Interviewer: The target is an HTH gntR-type domain-containing protein: MSSANSVSHEIARCLRNEILRGHYRVGERLSSERDLSTRFAASRGAVREALLQLEQLGIISIQPGGVRVQSINSASLAILGPLMALNELPDGSIVDQFLQVFGLLTSSTAKSSVEKASAEQLSHMQELVAKLAEQSEQSQLVQVMPIKLLEYMTGVDDNLVLRLIGNDLKEHFVEQMLKVGVKPQLQLEVGPKLFKALSLSLAQKNGDAAAKAFQEYFDQLRLSVMDALELKKENYSQA

The starting minibinder is: DPRLERVLRAADEARTSEQADDALNSLWIWAQFSKLSDREGTRRALDAMEELAVRYEEFKAEEARRSGGS

Backbone model:
Amino acid sequence: MSSANSVSHEIARCLRNEILRGHYRVGERLSSERDLSTRFAASRGAVREALLQLEQLGIISIQPGGVRVQSINSASLAILGPLMALNELPDGSIVDQFLQVFGLLTSSTAKSSVEKASAEQLSHMQELVAKLAEQSEQSQLVQVMPIKLLEYMTGVDDNLVLRLIGNDLKEHFVEQMLKVGVKPQLQLEVGPKLFKALSLSLAQKNGDAAAKAFQEYFDQLRLSVMDALELKKENYSQA
Amino acid sequence: DPRLERVLRAADEARTSEQADDALNSLWIWAQFSKLSDREGTRRALDAMEELAVRYEEFKAEEARRSGGS
């Protein structure tokens, strides 16, 4: 059982990576279960389980006439981790798109949390911003995202869908960024600018202003990450 | 989380300003893009960053004295 389960995961991983690398045309029929069983030296049961895993990812369609490759546009969000892990350096367009979405989620959370906040909750947000503003004048905190503030805002917003999306997006992005070792360089004024804008928005209980402040912060973060990734690609190709 | 544990270990083992800067960057990446509902991991990363930032400045100062004294 565990051996067959392990074998099915290896088959699924191999075929998934072939599909994601574009080895098959959209609509192309995969080899039969029998032929795949021969190719992988595995039972038909293990092959069938692997195909079910691929269908759950949305990259194949199992039909009476055979198994066919589907466009990655039809795929589950679950393919993002595998997609980023295909190569030594992640694809820049995928990294950029991920960061755009991450910024949108954070901005939405900020707006909603400020608008929903009780007077006590708003006061606590203001306290957190004041601490961050004070700390940002001491240099090293320019690189620190206001994580405690965002954690608190996420709790106030209490949006299960955004929370689950955030959970699904993290693993392979974080792993790939850590593996590659990109060092984003934010300009010194970025943190203080964020905390000043947040302080004003909270004083007015202005959710739109809070969202705009975070969007501007994440736009700068995104550009710095993309610059750092491009530098890594240049150094890699010159080695 | 094995990734966080690796980064925390690197932070604890840092002995130069360069090692500390590398570890600070890794902690920052983890915290910036990690799952926000991981409150314990987040707390540990933030505590480590704050502590390492102090040591980073100490390493820089010591390294400057050694090069400036020659």
């Amino acid at each position: 059982m565990s051996s067959a389960n392990s074998v099915s995961h290896e088959i699924a991983r191999c075929l998934r990576n072939e599909i994601l690398r574009g080895h098959y045309r959209v609509g192309e029929r995969l080899s039969s279960e029998r032929d795949l069983s021969t190719r992988f030296a595995a039972s038909r049961g293990a092959v069938r389980e692997a195909l079910l895993q691929l269908e759950q990812l949305g990259i194949i369609s199992i039909q009476p006439g055979g198994v066919r490759v589907q466009s990655i546009n039809s795929a589950s969000l679950a393919i993002l981790g595998p997609l980023m892990a295909l190569n030594e350096l992640p694809d820049g367009s995928i990294v950029d798109q991920f960061l755009q979405v991450f910024g949108l989620l954070t901005s939405s959370t900020a707006k909603s949390s400020v608008e929903k906040a009780s007077a006590e909750q708003l006061s606590h947000m203001q306290e957190l911003v004041a601490k961050l503003a004070e700390q940002s004048e001491q240099s090293q905190l320019v690189q620190v995202m206001p994580i405690k503030l965002l954690e608190y805002m996420t709790g106030v917003d209490d949006n299960l869908v955004l929370r689950l999306i955030g959970n699904d997006l993290k693993e392979h992005f974080v792993e790939q960024m850590l593996k590659v070792g990109v060092k984003p360089q934010l300009q010194l004024e970025v943190g203080p600018k964020l905390f000043k804008a947040l302080s004003l928005s909270l004083a007015q209980k202005n959710g739109d202003a809070a969202a705009k402040a975070f969007q501007e912060y994440f736009d700068q973060l995104r550009l710095s990450v993309m610059d750092a990734l491009e530098l890594k690609k240049e150094n890699y190709s010159q080695a | 989380d094995p990734r966080l544990e690796r980064v925390l270990r690197a932070a604890d083992e840092a002995r130069t300003s360069e090692q500390a800067d590398d570890a600070l960057n890794s902690l920052w990446i983890w915290a910036q893009f990690s799952k926000l509902s991981d409150r314990e991991g987040t707390r540990r990363a933030l505590d480590a960053m704050e502590e390492l930032a102090v040591r980073y400045e100490e390493f820089k100062a010591e390294e400057a004295r050694r090069s400036g004294g020659s």

Designer: All structures and binding changes here are computed predictions, not laboratory measurements.

Interviewer: With that binder as the template, does glutamate in place of Arg39 weaken or strengthen binding?

Designer: Neither; predicted binding is steady. Arg39, in the binder's third helix, forms a salt bridge with the target's Glu151. Glutamate still rests against that residue but brings like charges together, so the bridge seems dispensable here. The template keeps arginine.

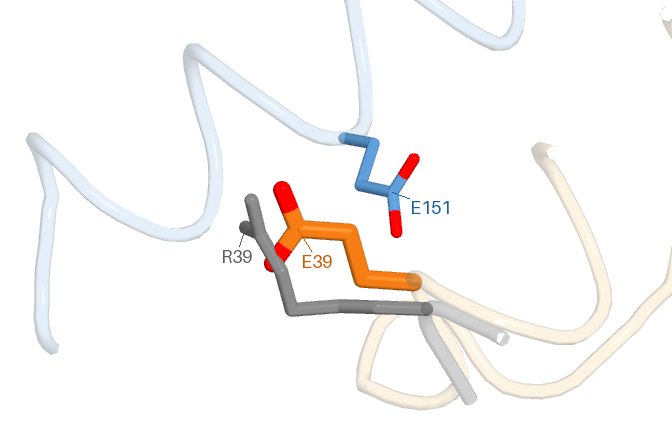
Glutamate in place of Arg39 beside target Glu151, with the old side chain gray, the new one orange and the target blue. These views use one predicted model apiece and draw its polar contacts as dashes; a bond that most other predictions lack is treated as absent in the text.

Interviewer: Does binding rise with methionine in place of Thr42 and tryptophan in place of Tyr56?

Designer: No, it stays flat in the prediction. Both sit in the third helix. Methionine settles against the target's Ile147, which threonine only grazes, and tryptophan adds target Leu141 to tyrosine's contact with Gln140. Losses elsewhere, including binder Gln32 against target Leu221, may offset the gains. Neither mutation is kept.

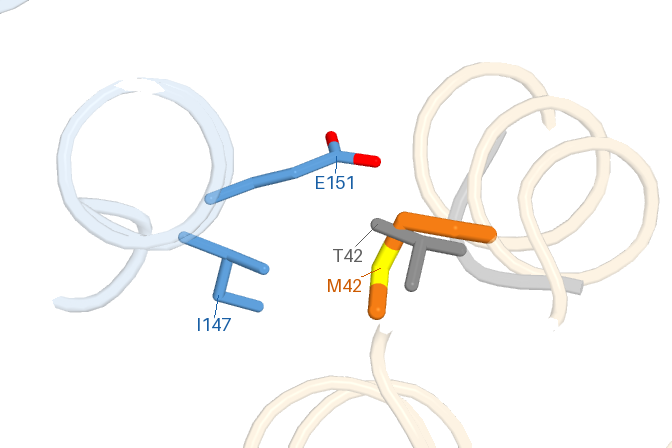
Methionine in place of Thr42, with target Ile147 and Glu151.

Interviewer: Does the mutant with histidine in place of Tyr56 hold on more tightly?

Designer: Seemingly not; its modelled grip stays similar, and the template stands. The smaller ring gives up tyrosine's contact with target Gln140 and finds no lasting partner, which suggests that this contact contributes little.

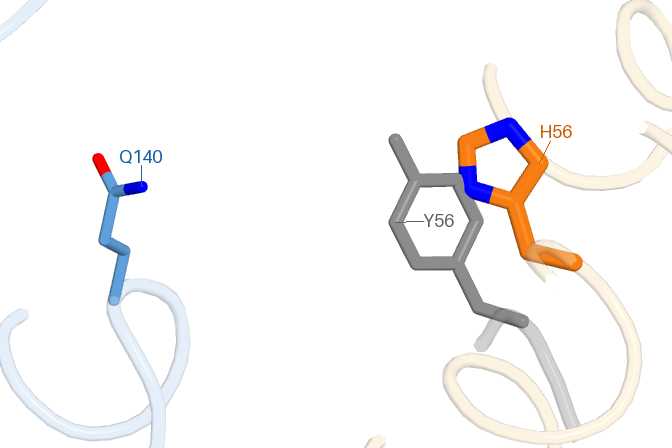
Histidine in place of Tyr56, with target Gln140.

Interviewer: Take glutamate in place of Asp22, lysine in place of Leu36 and leucine in place of Ala53. Do they weaken or strengthen binding?

Designer: They weaken predicted binding and are dropped. In the template, second-helix Asp22 pairs with target Lys183, loop residue Leu36 brushes target Glu151 and Thr154, and third-helix Ala53 just reaches target Gln140. The mutant cannot be placed reliably on the target, so its contacts cannot tell us which mutation hurts.

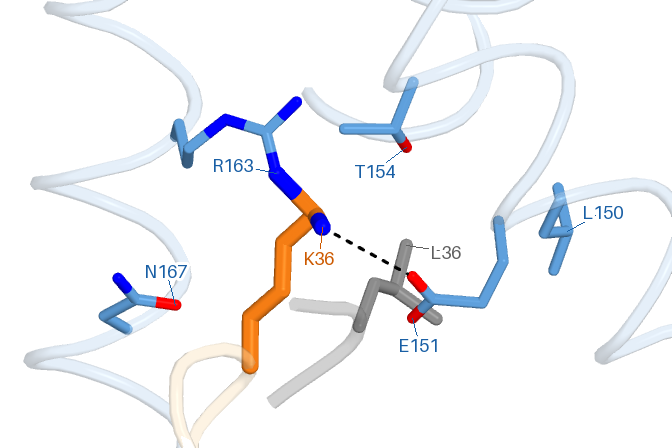
Lysine in place of Leu36, with target Leu150, Glu151, Thr154, Arg163 and Asn167.

Interviewer: Does binding rise with isoleucine in place of Ser34 and lysine in place of Arg39?

Designer: No, it is predicted to fall, so the template stays. Ser34, ending the second helix, lightly touches target Lys170 and Val174. A branched isoleucine might crowd that spot, while lysine keeps the charge that pairs with target Glu151. Since position 39 tolerates even glutamate, isoleucine is the likelier cause, but it is not tested alone and the mutant's placement is uncertain.

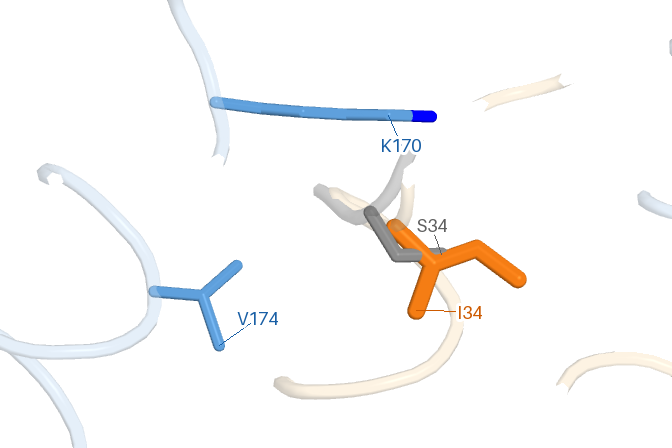
Isoleucine in place of Ser34, with target Lys170 and Val174.

Interviewer: Is the hold tighter with phenylalanine in place of Ser26, aspartate in place of Phe33 and asparagine in place of Leu36?

Designer: Seemingly not; the computed grip loosens, and none is kept. The template's Ser26 and Leu36 make only glancing contacts, but its second-helix Phe33 nestles among target Phe98, Leu99, Phe102, Phe173 and Leu221. Burying a charge in that oily pocket should be costly. That remains an inference, with several mutations at once and no dependable bound structure.

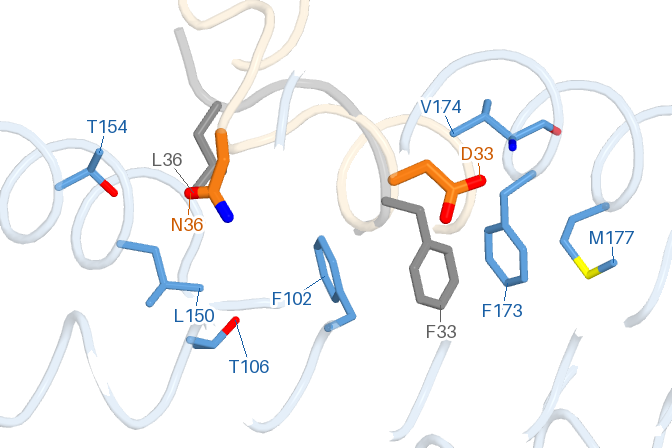
Aspartate in place of Phe33 and asparagine in place of Leu36, laid onto the template's pose, with target residues including Phe102, Leu150 and Phe173.

Interviewer: What about tryptophan in place of Asn25, glutamine in place of Phe33 and asparagine in place of Arg39: weaker or stronger?

Designer: Weaker, by prediction, so the template is unchanged. Its second-helix Asn25 hydrogen-bonds to the backbone of target Val182, which bulky tryptophan may be unable to do. Glutamine offers a polar group to Phe33's hydrophobic pocket, and asparagine cannot form a salt bridge with target Glu151. No clear binding arrangement emerges; losing Phe33 is again a suspect, though not the only one.

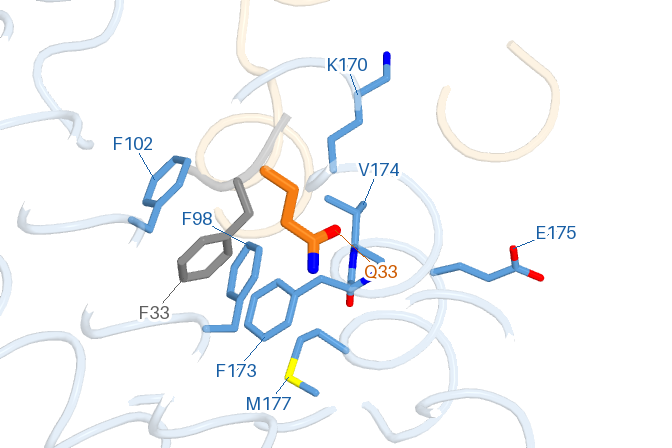
Glutamine in place of Phe33, laid onto the template's pose, with target residues including Phe98, Phe102 and Phe173.

Interviewer: Does binding rise with isoleucine in place of Arg3?

Designer: Yes, predicted binding rises greatly, and this mutant becomes the template. Arg3, in the first helix, makes a salt bridge and a backbone hydrogen bond with target Glu171, but also lies near the target's positive Lys170. Isoleucine simply rests against target Glu171 and Glu175. Elsewhere, binder Phe33 gains target Phe218, and binder Gln32 and Lys35 reach target Ile147. Relief from repulsion may let the binder seat better, outweighing the lost polar bonds.

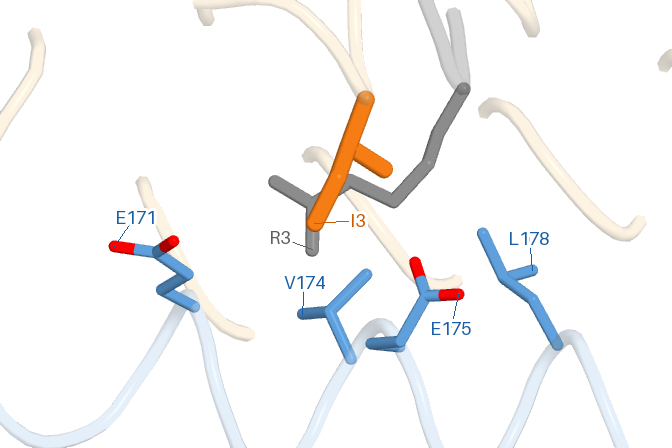
Isoleucine in place of Arg3, with target Glu171, Val174, Glu175 and Leu178.

Interviewer: Does a mutant with glutamate in place of Asn25, asparagine in place of Ile29 and phenylalanine in place of Leu46 hold on more tightly?

Designer: Seemingly not; its predicted grip loosens sharply, and it is discarded. In the template, Asn25 bonds to target Val182, second-helix Ile29 lies against target Leu178, and third-helix Leu46 fits against target Val144, Ile147 and Lys148. Added charge, lost hydrophobic surface or extra bulk could each disturb the fit. Without a trustworthy model of the complex, I cannot separate them.

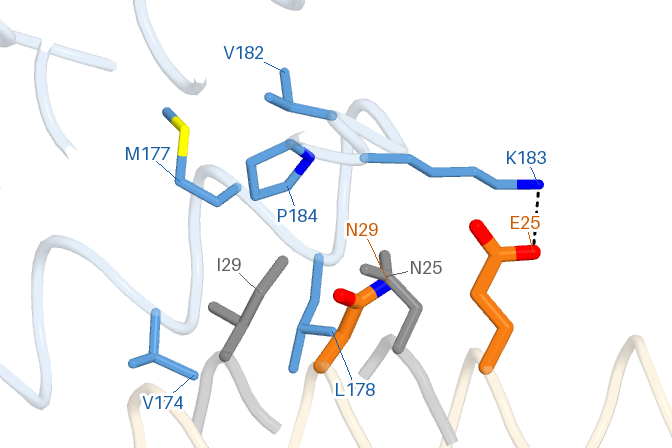
Asparagine in place of Ile29 and glutamate in place of Asn25, with target residues including Leu178, Val182 and Lys183.

Interviewer: Do tyrosine in place of Trp30, histidine in place of Lys35 and glutamate in place of Tyr56 weaken or strengthen binding?

Designer: They strengthen it in the prediction, and all three enter the template. In the second helix, position 30 trades target Val174 for Lys170. In the loop, histidine keeps lysine's contact with target Leu150 and its backbone hydrogen bond to target Thr154, while exchanging the target's Ile147 for Phe102 and Thr106. Position 56 loses its faint touch on target Gln140. A ring at 35 may suit that largely nonpolar patch better than a charged chain, but the gain belongs to the set.

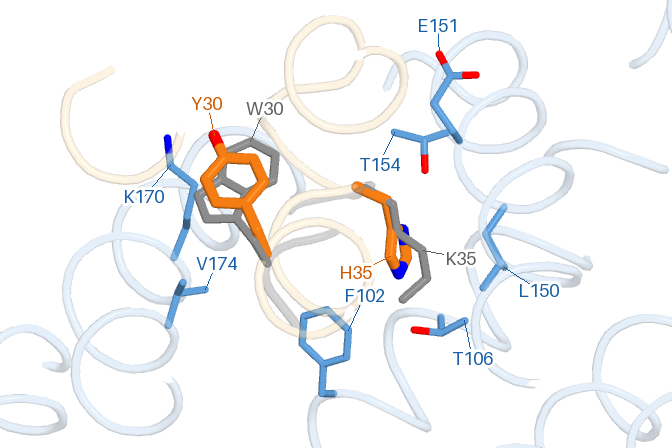
Histidine in place of Lys35 and tyrosine in place of Trp30, with target residues including Phe102, Thr106, Leu150 and Lys170.

Interviewer: Does binding rise with threonine in place of Asp22, lysine in place of Asn25 and leucine in place of Ser26?

Designer: No, computed binding falls steeply, and the template stays. These second-helix mutations remove the acid paired with target Lys183, put a positive charge where Asn25 touches that same lysine, and add bulk near target Leu178. Repulsion replacing attraction is a plausible cause, although the mutant's position is too uncertain to confirm it.

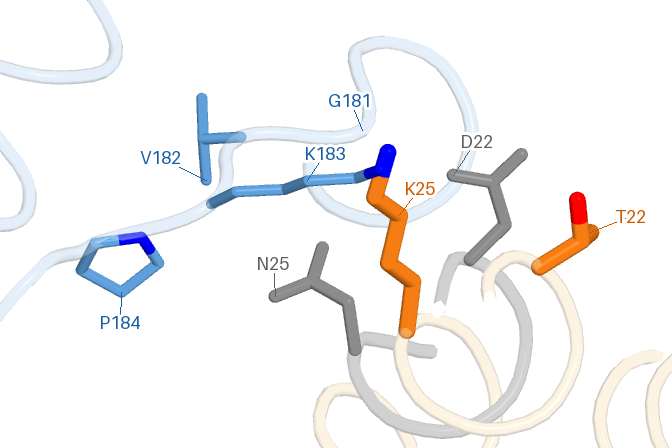
Lysine in place of Asn25 and threonine in place of Asp22, laid onto the template's pose, with target Gly181, Val182, Lys183 and Pro184.

Interviewer: Is the hold tighter with tryptophan in place of Asp1 and isoleucine in place of Ser26?

Designer: Seemingly not; the expected grip is similar, and neither is adopted. At the binder's tip, tryptophan forfeits aspartate's salt bridge with target Lys170 and finds no stable contact. Isoleucine meets target Leu178 more fully than serine does, but binder Val7 loses that same partner. The changes may simply cancel.

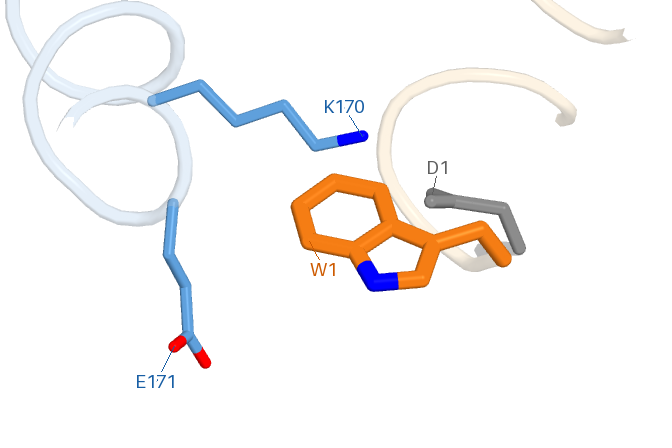
Tryptophan in place of Asp1, with target Lys170 and Glu171.

Interviewer: Does glutamine in place of Glu57 weaken or strengthen binding?

Designer: Neither; modelled binding holds steady. This third-helix position has no consistent target contact with either side chain, so removing its charge probably matters little. The template keeps glutamate.

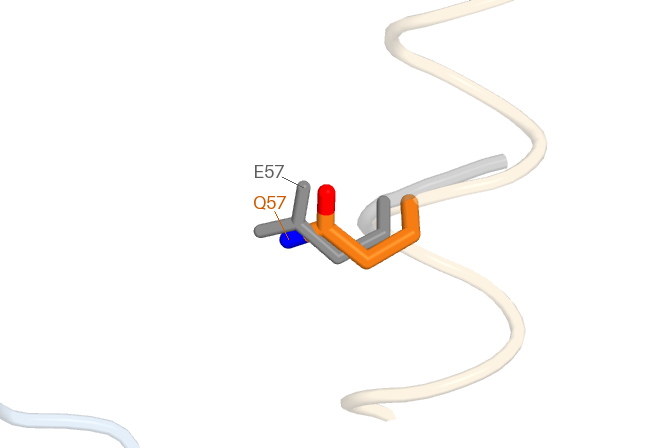
Glutamine in place of Glu57, with no target residue close enough to draw.

Interviewer: Does binding rise when tyrosine in place of Met49 accompanies glutamine in place of Glu57?

Designer: Yes, it is predicted to rise, and both join the template. Met49, in the third helix, touches target Val144. Tyrosine keeps that contact, extends to target Gln140 and Leu141, and hydrogen-bonds to the backbone of Gln140. Binder Glu56 also bonds to that glutamine, which Gln57 merely skims. Because the mutation at 57 changes little alone, tyrosine probably drives the gain, offering a broad ring with a polar tip.

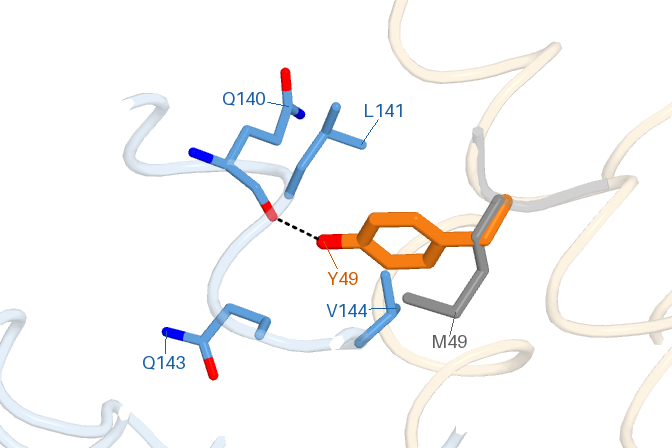
Tyrosine in place of Met49, with target Gln140, Leu141, Gln143 and Val144.

Interviewer: Does the mutant with glutamate in place of Asp22 and arginine in place of Gln57 hold on more tightly?

Designer: Seemingly not; its predicted grip is much the same, so it is set aside. The longer acid preserves the salt bridge with target Lys183, and arginine only grazes target Gln138 and Gln140. Either acid appears to serve at 22, hinting that the earlier mutant containing Glu22 suffers from its other mutations, albeit on a different template.

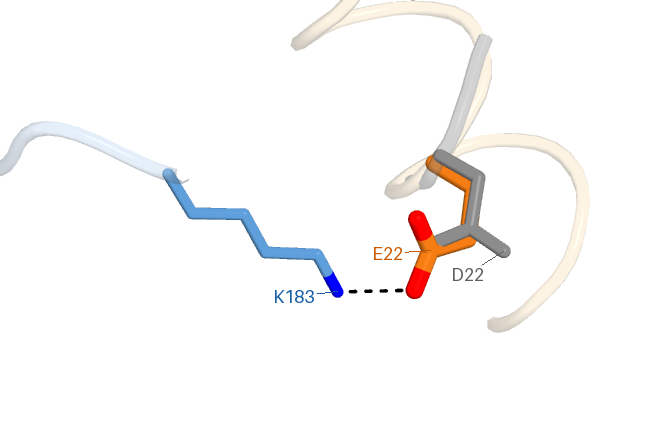
Glutamate in place of Asp22, with target Lys183.

Interviewer: Does arginine in place of Ala53 weaken or strengthen binding?

Designer: Neither; the prediction is level, and alanine stays. Arginine stretches from the third helix to lie against target Gln140 and Leu141, whereas alanine hardly reaches Gln140. Binder Tyr49 already covers both, which may leave little to gain.

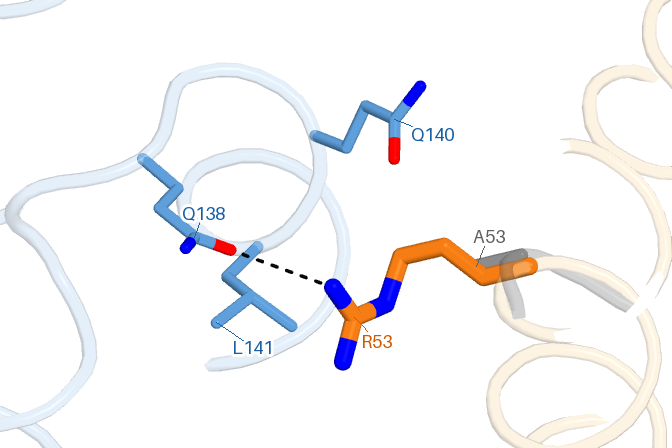
Arginine in place of Ala53, with target Gln138, Gln140 and Leu141.

Interviewer: Does binding rise with methionine in place of Ala31 and aspartate in place of Glu50?

Designer: No, it falls in the prediction, and neither is kept. Position 31, in the second helix, still touches target Ile147, and position 50, in the third, still pairs with target Lys148. However, binder Gln32 loses target Ile147 and its hydrogen bond to target Tyr217, while binder Phe33 loses target Leu221. The bulkier methionine or the shorter acid may shift the helices out of their best fit.

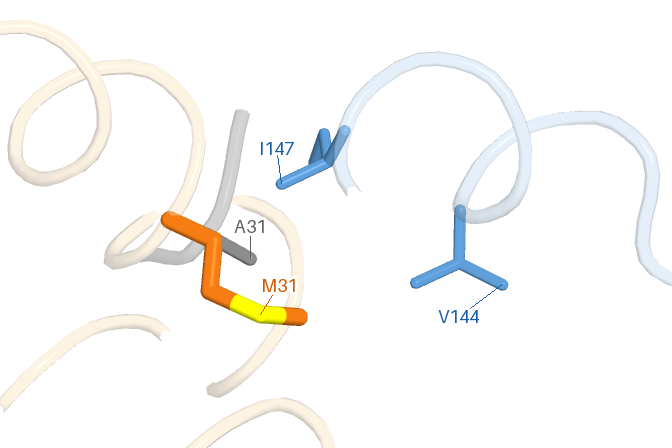
Methionine in place of Ala31, with target Val144 and Ile147.

Interviewer: Which design comes out best overall?

Designer: The current template, which carries Ile3, Tyr30, His35, Tyr49, Glu56 and Gln57 and is predicted to bind far better than the start, with a confidently modelled interface. Its sequence is: DPILERVLRAADEARTSEQADDALNSLWIYAQFSHLSDREGTRRALDAYEELAVREQEFKAEEARRSGGS

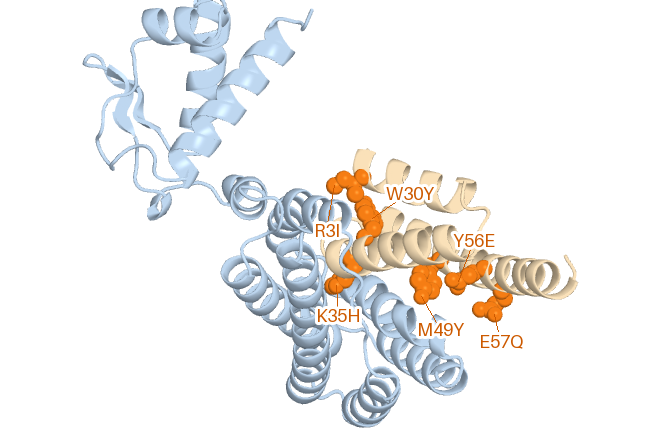
The whole final complex, with the target pale blue, the binder pale orange and side chains that differ from the start as orange spheres.

Interviewer: So what does this target want from a binder?

Designer: The predictions favor a hydrophobic center: binder Phe33 in the target's aromatic pocket, Trp28 against target Val144 and Pro184, Ile29 against target Met177 and Leu178, and Leu46 against target Ile147. Around it, the binder's Asn25 and Gln32 amides hydrogen-bond to target Val182 and Tyr217, and its acids at 21 and 22 meet target Lys183. These roles rest mainly on modelled contacts and combined mutations.

The clearest predicted gains come from uncharged isoleucine at binder position 3 and tyrosine at 49, which both packs and hydrogen-bonds. His35, Tyr30 and Glu56 are favored as a group. Extra packing at 42, 53 or 56 brings no evident benefit.

The predictions disfavor combinations that make binder position 29 or 33 polar, replace Asn25, bring positive charge toward target Lys183, or enlarge the binder's small Ala31 or Ser34.